Researcher: The target is a YlxR domain-containing protein from a Chloroflexota bacterium: MTKSRHIPLRSCIACGLKIPKRQLIRIVNTEQSSVTVDIVGREPGRGAYVCRSPNCWGQVFEKGILDRTFKQRISTKDLEPIRTYYQENVARQDS

The starting design is an antibody Fv: VH: EVKLEESGAELVRPGASVTLSCAASGYTFTDYYMHWVKQPPVGGLEWIGTLDPEFGDTAYNQNFKGRATLTADKSSSTAYMELRSLTSEDSAVYYCTRLPVPDDDDPENDYFDYWGQGTSVTVSS VL: DIQMTQSPSSLSASLGGKVTITCQSSQDIKKYVGWYQHKPGKGPRLLIHYSSKLGPDIPSRFSGSGSGRDYSFSISNLEPEDTATYYCLQLLGNSATFGAGTKLELK

Backbone model:
Amino acid sequence: MTKSRHIPLRSCIACGLKIPKRQLIRIVNTEQSSVTVDIVGREPGRGAYVCRSPNCWGQVFEKGILDRTFKQRISTKDLEPIRTYYQENVARQDS
Amino acid sequence: EVKLEESGAELVRPGASVTLSCAASGYTFTDYYMHWVKQPPVGGLEWIGTLDPEFGDTAYNQNFKGRATLTADKSSSTAYMELRSLTSEDSAVYYCTRLPVPDDDDPENDYFDYWGQGTSVTVSS
Amino acid sequence: DIQMTQSPSSLSASLGGKVTITCQSSQDIKKYVGWYQHKPGKGPRLLIHYSSKLGPDIPSRFSGSGSGRDYSFSISNLEPEDTATYYCLQLLGNSATFGAGTKLELK
């Protein structure tokens, strides 16, 4: 018998909407001091959550949101893995 | 009962593409990530990538990035893997397998519990 | 990416005996390791997950232990059905990595 799943709520760092974390994309500052998308939810580190909306992702790429969230400077180069993920998985959603 | 039914064997020529399917039944399709694993004729198992069937998110092994595409059809509860630009090195058995979406209250739910029977792909001239 | 070094590559053992297989990861994987049995013509079968937890309906003669970078898997009271290839698998983060496998044959 399949056990019912409980998924906790998280707030989007861009718009503040509080929804189940499964509906959000987790960005993590890993223990190896890199910033990446945590797709399966098992990456250790400080996490931040973003809606799958292009509007929210546009705000993430504006300077300052991730810097404030992770309390460190996030360079354009450090954002490349996250920008690639967005372009491949969010911006390229169905056409 | 949980079941992952994979598509039938494929015989293809080098340079071609192939699309393998994995039809899921007996569970809520979107509660599990779908993963794909390669078993070459020599050597061990190699992970290919993962797909979130609810939202379409993917991650890939670097050895397959650019050549493999994972997709799913929620209405038919079927996951797909396309492999492009095939070479003889791609001759293998390919498995689909599922992984539960993480639950903060049950972090030990972290394993591939059901597997398909595998699809044999043979790439020959 | 996380590497998994599995040893030994092959084993021979007697019925009723015990074997131990090890995996070392290239970084701390927080016990996100499973052990899988693979027989020809079938999909792999989960035996142990989260370093030490038995999979569903798996006999307690299978066991696992370890933390950090060092993990072990054992089969006691070996039976003829245990002839198979065994893999460790890490599932930390966005990727997965199998060990190279250990072929177990019973005499």

How does it sit on the target?

Modeller: All structures and binding effects here come from computation, not measurement. Numbering runs sequentially along each chain, and binder residues carry a VH or VL label. CDR-H2 meets target R22, Q23, R52, Y85 and N89. CDR-H3 covers target V40 and R42 and extends aspartates toward K3 and K21. VL lies against target E31, V37 to I39, and P44.

Researcher: What comes of VH D110→N, in CDR-H3? The aspartate only grazes target R42.

Modeller: The swap is predicted to improve binding greatly, so this variant becomes the current lead. The asparagine rests against target R42 and hydrogen-bonds to it. A neutral amide may fit beside that arginine more easily than a carboxylate, which is costly to strip of water.

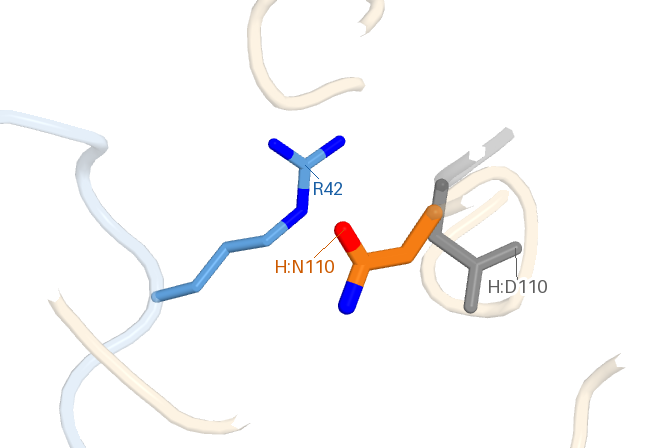
VH D110→N beside target R42, with the old side chain gray, the new one orange and the target blue. Each close-up shows one of several predicted models, with close polar atoms joined by dashes; the text counts only contacts that most of the models share.

Researcher: And VH T30→L with VL K30→R? The threonine makes a backbone hydrogen bond to target R22, while the lysine pairs with target E31 and touches P44.

Modeller: The variant performs about like the current lead in silico, and neither swap is kept. Arginine preserves the lysine's contacts. Leucine hardly reaches target R22, but VH E54 gains a salt bridge there, which may compensate.

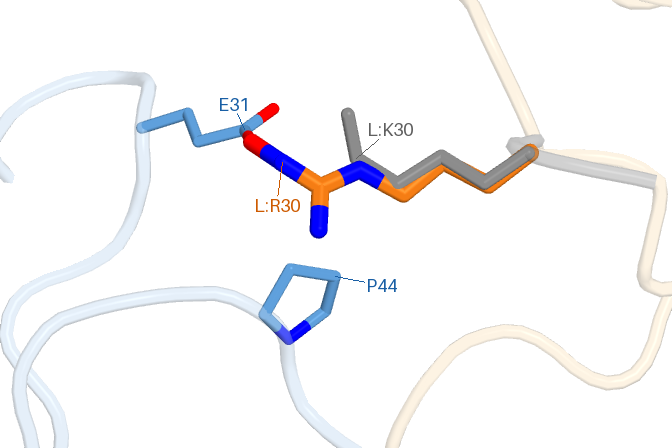
VL K30→R with target E31 and P44.

Researcher: VH F55, in CDR-H2, lies against target R22, Q23 and R52, with a backbone hydrogen bond to Q93. What about F55→V?

Modeller: That variant is expected to be a weaker binder and is dropped. Of those partners, valine keeps only R52. It is probably too small to span the surface the ring covers.

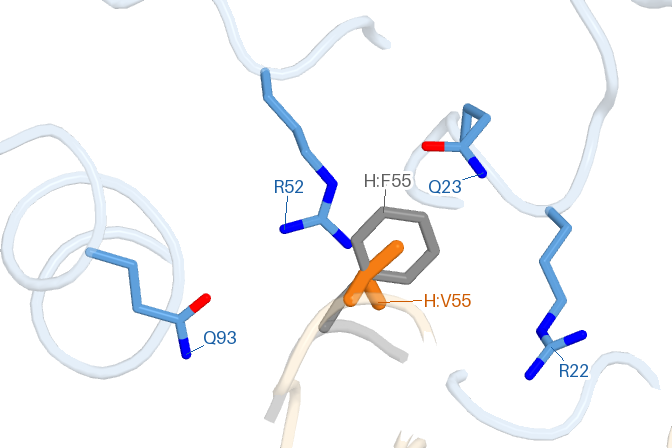
VH F55→V with target R22, Q23, R52 and Q93.

Researcher: How does VH D105→W fare? In the current lead, this CDR-H3 aspartate just brushes target K3 and H6.

Modeller: Predicted binding is essentially unchanged, so the aspartate stays. Tryptophan settles against target H6, while VH D104 loses a salt bridge to target R10. The gain and loss may cancel.

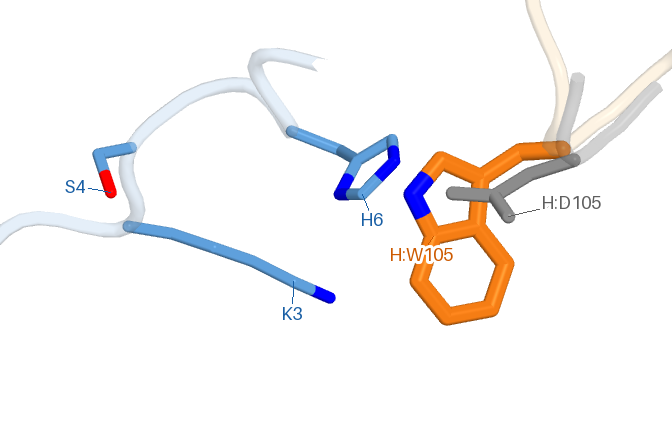
VH D105→W near target K3, S4 and H6.

Researcher: VH A59, in CDR-H2, scarcely reaches target I39. What does A59→L do?

Modeller: It is favored by the calculation and joins the current lead. Leucine makes a hydrophobic contact with target I39, plausibly filling space that alanine leaves open. VL N94 also gains a backbone hydrogen bond to target E43.

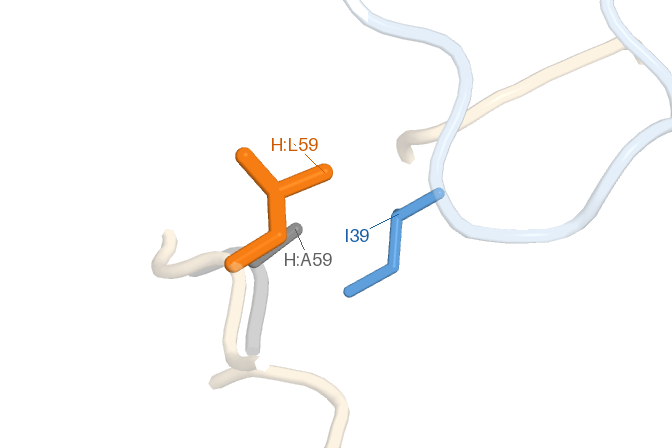
VH A59→L beside target I39.

Researcher: What about VL K30→R alone, where the CDR-L1 lysine meets target E31 and P44?

Modeller: The calculation has no real preference, and lysine remains. Arginine makes the same salt bridge and the same proline contact, so either long, positive side chain seems to serve.

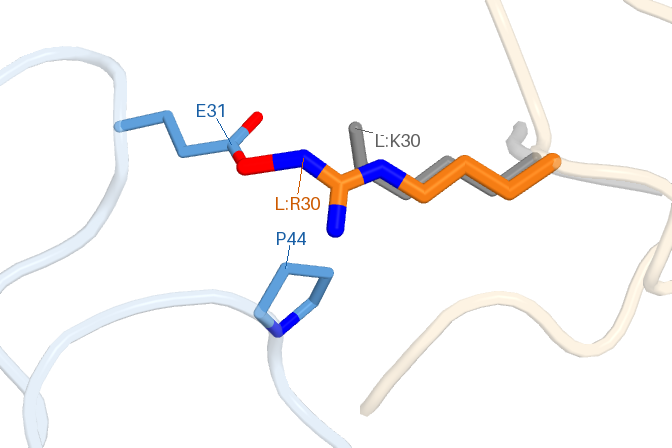
VL K30→R beside target E31 and P44.

Researcher: And VH L59→V, at the leucine now resting on target I39?

Modeller: This variant underperforms in silico, so leucine is retained. Valine still contacts target I39, so the partner alone doesn't explain the difference. Leucine's longer reach may give a snugger fit than either valine or alanine.

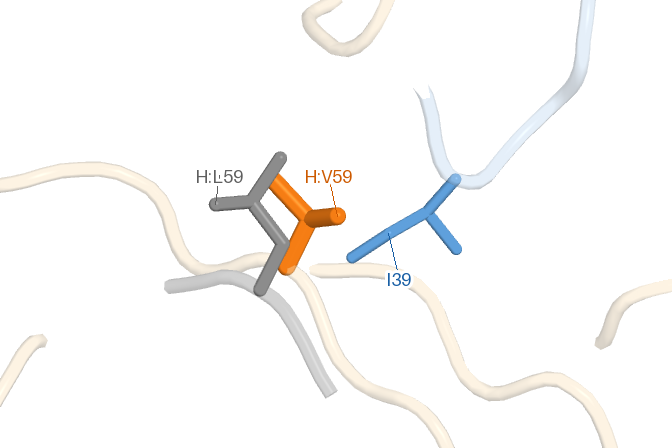
VH L59→V beside target I39.

Researcher: Take VH L99→R with VL L92→M. The first leucine, in CDR-H3, skims target V40 and R42, and the second, in CDR-L3, sits against target P44.

Modeller: Together they are predicted to improve binding, and both enter the current lead. Methionine keeps the contact with target P44. The arginine lies against target V40, although its charge comes close to R42, and VH N110 loses its hydrogen bond to that residue. Better packing may outweigh the repulsion, but neither swap can be credited separately.

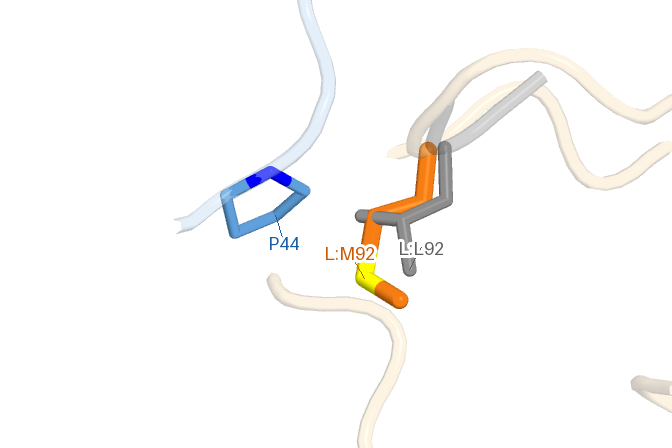
VL L92→M beside target P44.

Researcher: What about VH D57→Y with VL K30→R? The CDR-H2 aspartate forms a salt bridge with target R52, hydrogen-bonds to Y85 and touches I39 and N89. The lysine still meets target E31 and P44.

Modeller: The pair is strongly disfavored by the calculation and is discarded. Tyrosine hydrogen-bonds to target R52 and the Q23 backbone and contacts I25 and I39, but the salt bridge is gone. VH F55 also loses its packing against target R52, and VH T58 its backbone bond to target N89. Since the VL swap keeps its contacts and is neutral alone in an earlier lead, the tyrosine is the likely cause.

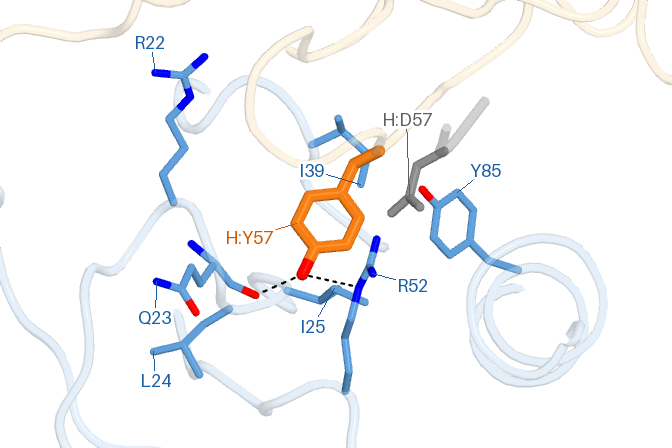
VH D57→Y among target R22, Q23, L24, I25, I39, R52 and Y85.

Researcher: How about VH F55→Y, at the ring covering target R22, Q23 and R52?

Modeller: Binding is expected to stay about the same, and phenylalanine is kept. Tyrosine reproduces its contacts. Set beside the valine result, this suggests that the broad ring matters and the hydroxyl adds little.

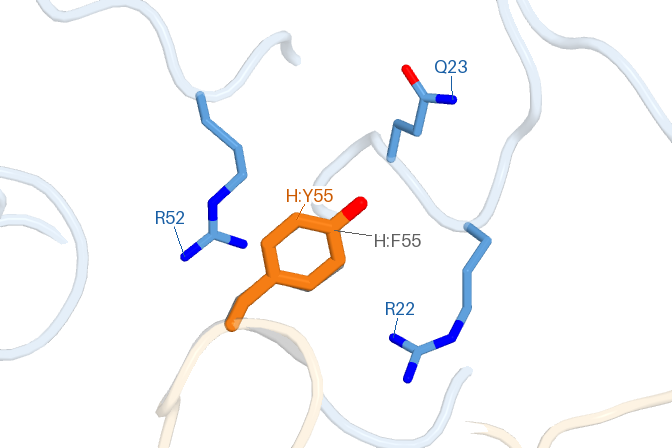
VH F55→Y with target R22, Q23 and R52.

Researcher: VL N94, in CDR-L3, hydrogen-bonds to the target backbone at V37, I39 and V40, touches D38 and I39, and bonds to E43 through its own backbone. What does N94→H do?

Modeller: It comes out level with the current lead in silico and isn't adopted. Histidine makes only glancing contact with target T36, V37 and E43. The contacts don't explain why losing those bonds costs so little.

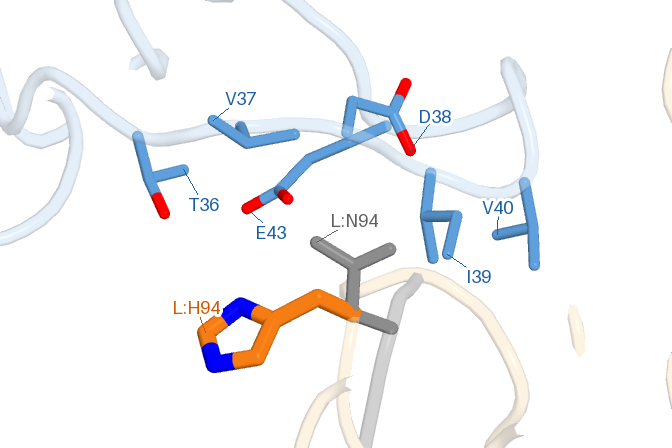
VL N94→H with target T36, V37, D38, I39, V40 and E43.

Researcher: And VH D105→M? In the current lead, that aspartate forms a salt bridge with target K3.

Modeller: No clear change in binding is predicted, so the lead stands. Methionine finds no lasting partner on the target. As with tryptophan, the aspartate seems dispensable, perhaps because a salt bridge near the end of a chain is easily traded for water.

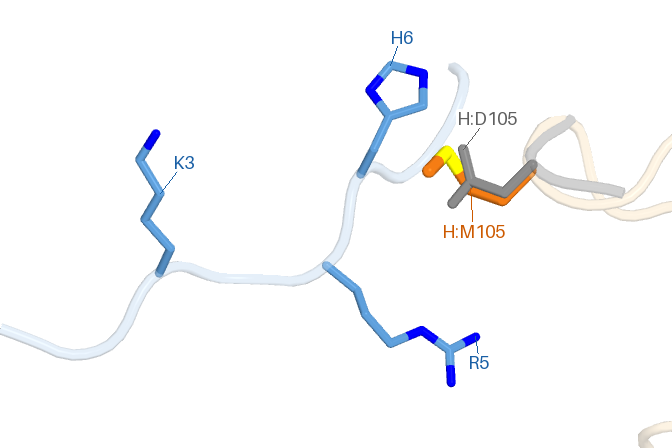
VH D105→M near target K3, R5 and H6.

Researcher: What of VL N94→I, again replacing the asparagine that bonds to the backbone of target V37, I39 and V40?

Modeller: It is neither favored nor disfavored by the calculation, and asparagine stays. Isoleucine leans on target I39, as VH Y33 now does, and VH L59 reaches target Y85. Nonpolar contact may offset the lost bonds, though histidine's result suggests there is little to offset.

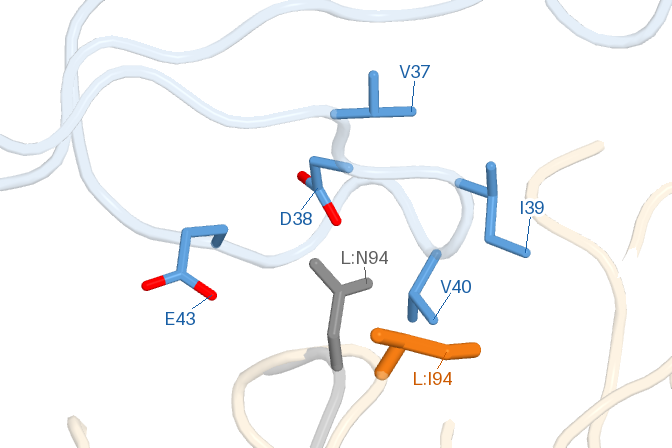
VL N94→I with target V37, D38, I39, V40 and E43.

Researcher: What happens with VH D57→N, at the aspartate that pairs with target R52 and contacts I39, Y85 and N89?

Modeller: The variant is expected to be a much weaker binder and is set aside. Asparagine still touches target I39 and hydrogen-bonds to R52, but loses the salt bridge and the contacts with Y85 and N89. Neighboring VH F55 and T58 lose contacts too. Because the shape hardly changes, the negative charge is probably what counts, which also fits the tyrosine result.

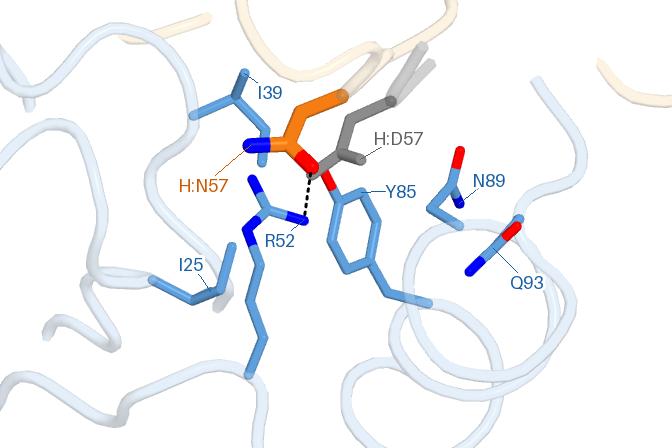
VH D57→N among target I25, I39, R52, Y85, N89 and Q93.

Researcher: And the reversal, VH N110→D? The asparagine now rests against target R42 without a hydrogen bond.

Modeller: It is predicted to impair binding severely, so asparagine is retained. The aspartate does form a salt bridge with target R42, while VH N109 loses a hydrogen bond to that arginine. The new pairing may not repay the cost of burying a charge. In both backgrounds, the calculation much prefers the amide.

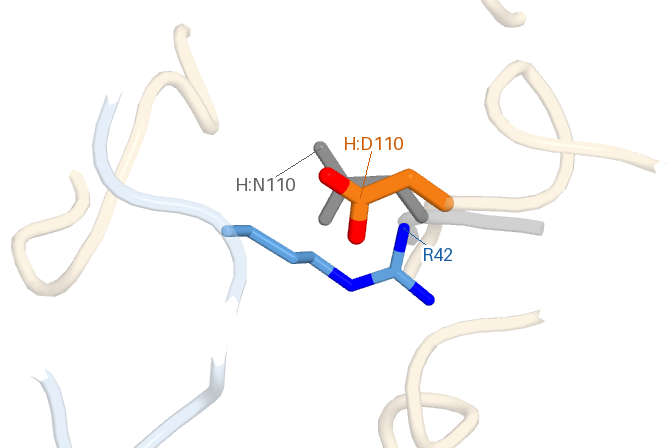
VH N110→D beside target R42.

Researcher: How about VH Y33→L with VL N94→S? The CDR-H1 tyrosine lies on target V40 and hydrogen-bonds to the backbone of I39 and V40, the same stretch the asparagine holds.

Modeller: The pair underperforms in silico and is not carried forward. Leucine keeps the contact with target V40 without the backbone bonds, and serine bonds only to target D38. VH P100 and N109 lose hydrogen bonds to target R42, though VH D106 gains one. Tolerance of other swaps at VL N94 points toward the lost tyrosine, but neither swap is isolated.

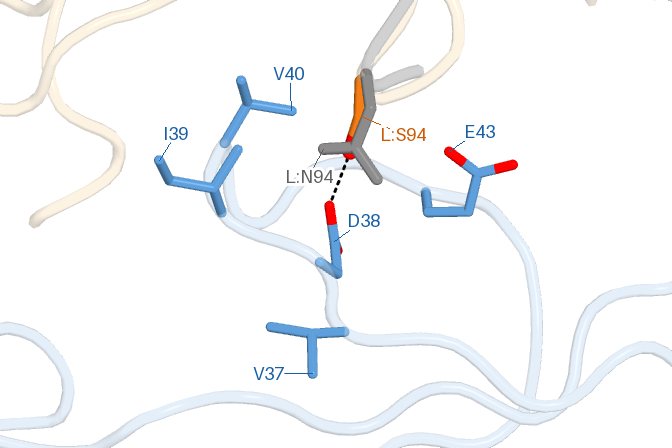
VL N94→S with target V37, D38, I39, V40 and E43.

Researcher: Which design comes out best overall?

Modeller: The one carrying VH A59→L, VH L99→R, VH D110→N and VL L92→M. Its interface is modelled with confidence, and it is expected to be a much stronger binder than the start: VH: EVKLEESGAELVRPGASVTLSCAASGYTFTDYYMHWVKQPPVGGLEWIGTLDPEFGDTLYNQNFKGRATLTADKSSSTAYMELRSLTSEDSAVYYCTRRPVPDDDDPENNYFDYWGQGTSVTVSS VL: DIQMTQSPSSLSASLGGKVTITCQSSQDIKKYVGWYQHKPGKGPRLLIHYSSKLGPDIPSRFSGSGSGRDYSFSISNLEPEDTATYYCLQLMGNSATFGAGTKLELK

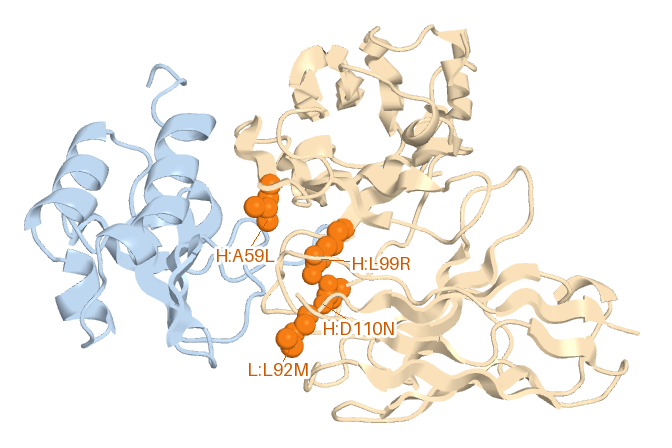
The final complex, with the target pale blue, the binder pale orange and the side chains that differ from the start as orange spheres.

Researcher: So what does this target want from a binder?

Modeller: In CDR-H2, the predictions favor a negative aspartate at VH 57 facing target R52, an aromatic ring at VH 55 across target R22, Q23 and R52, and leucine at VH 59 against target I39. Beside target R42, they favor neutral asparagine at VH 110, so a target arginine doesn't always call for an acid. VH R99 and VL M92 are favored as a pair, against target V40 and P44, and VH Y33 is probably worth keeping.

VH 105, VL 30 and VL 94 accept the single swaps tried, with no predicted gain. The calculations argue against shrinking VH 55 or VH 59 to valine, and most strongly against removing the charge at VH 57 or restoring it at VH 110.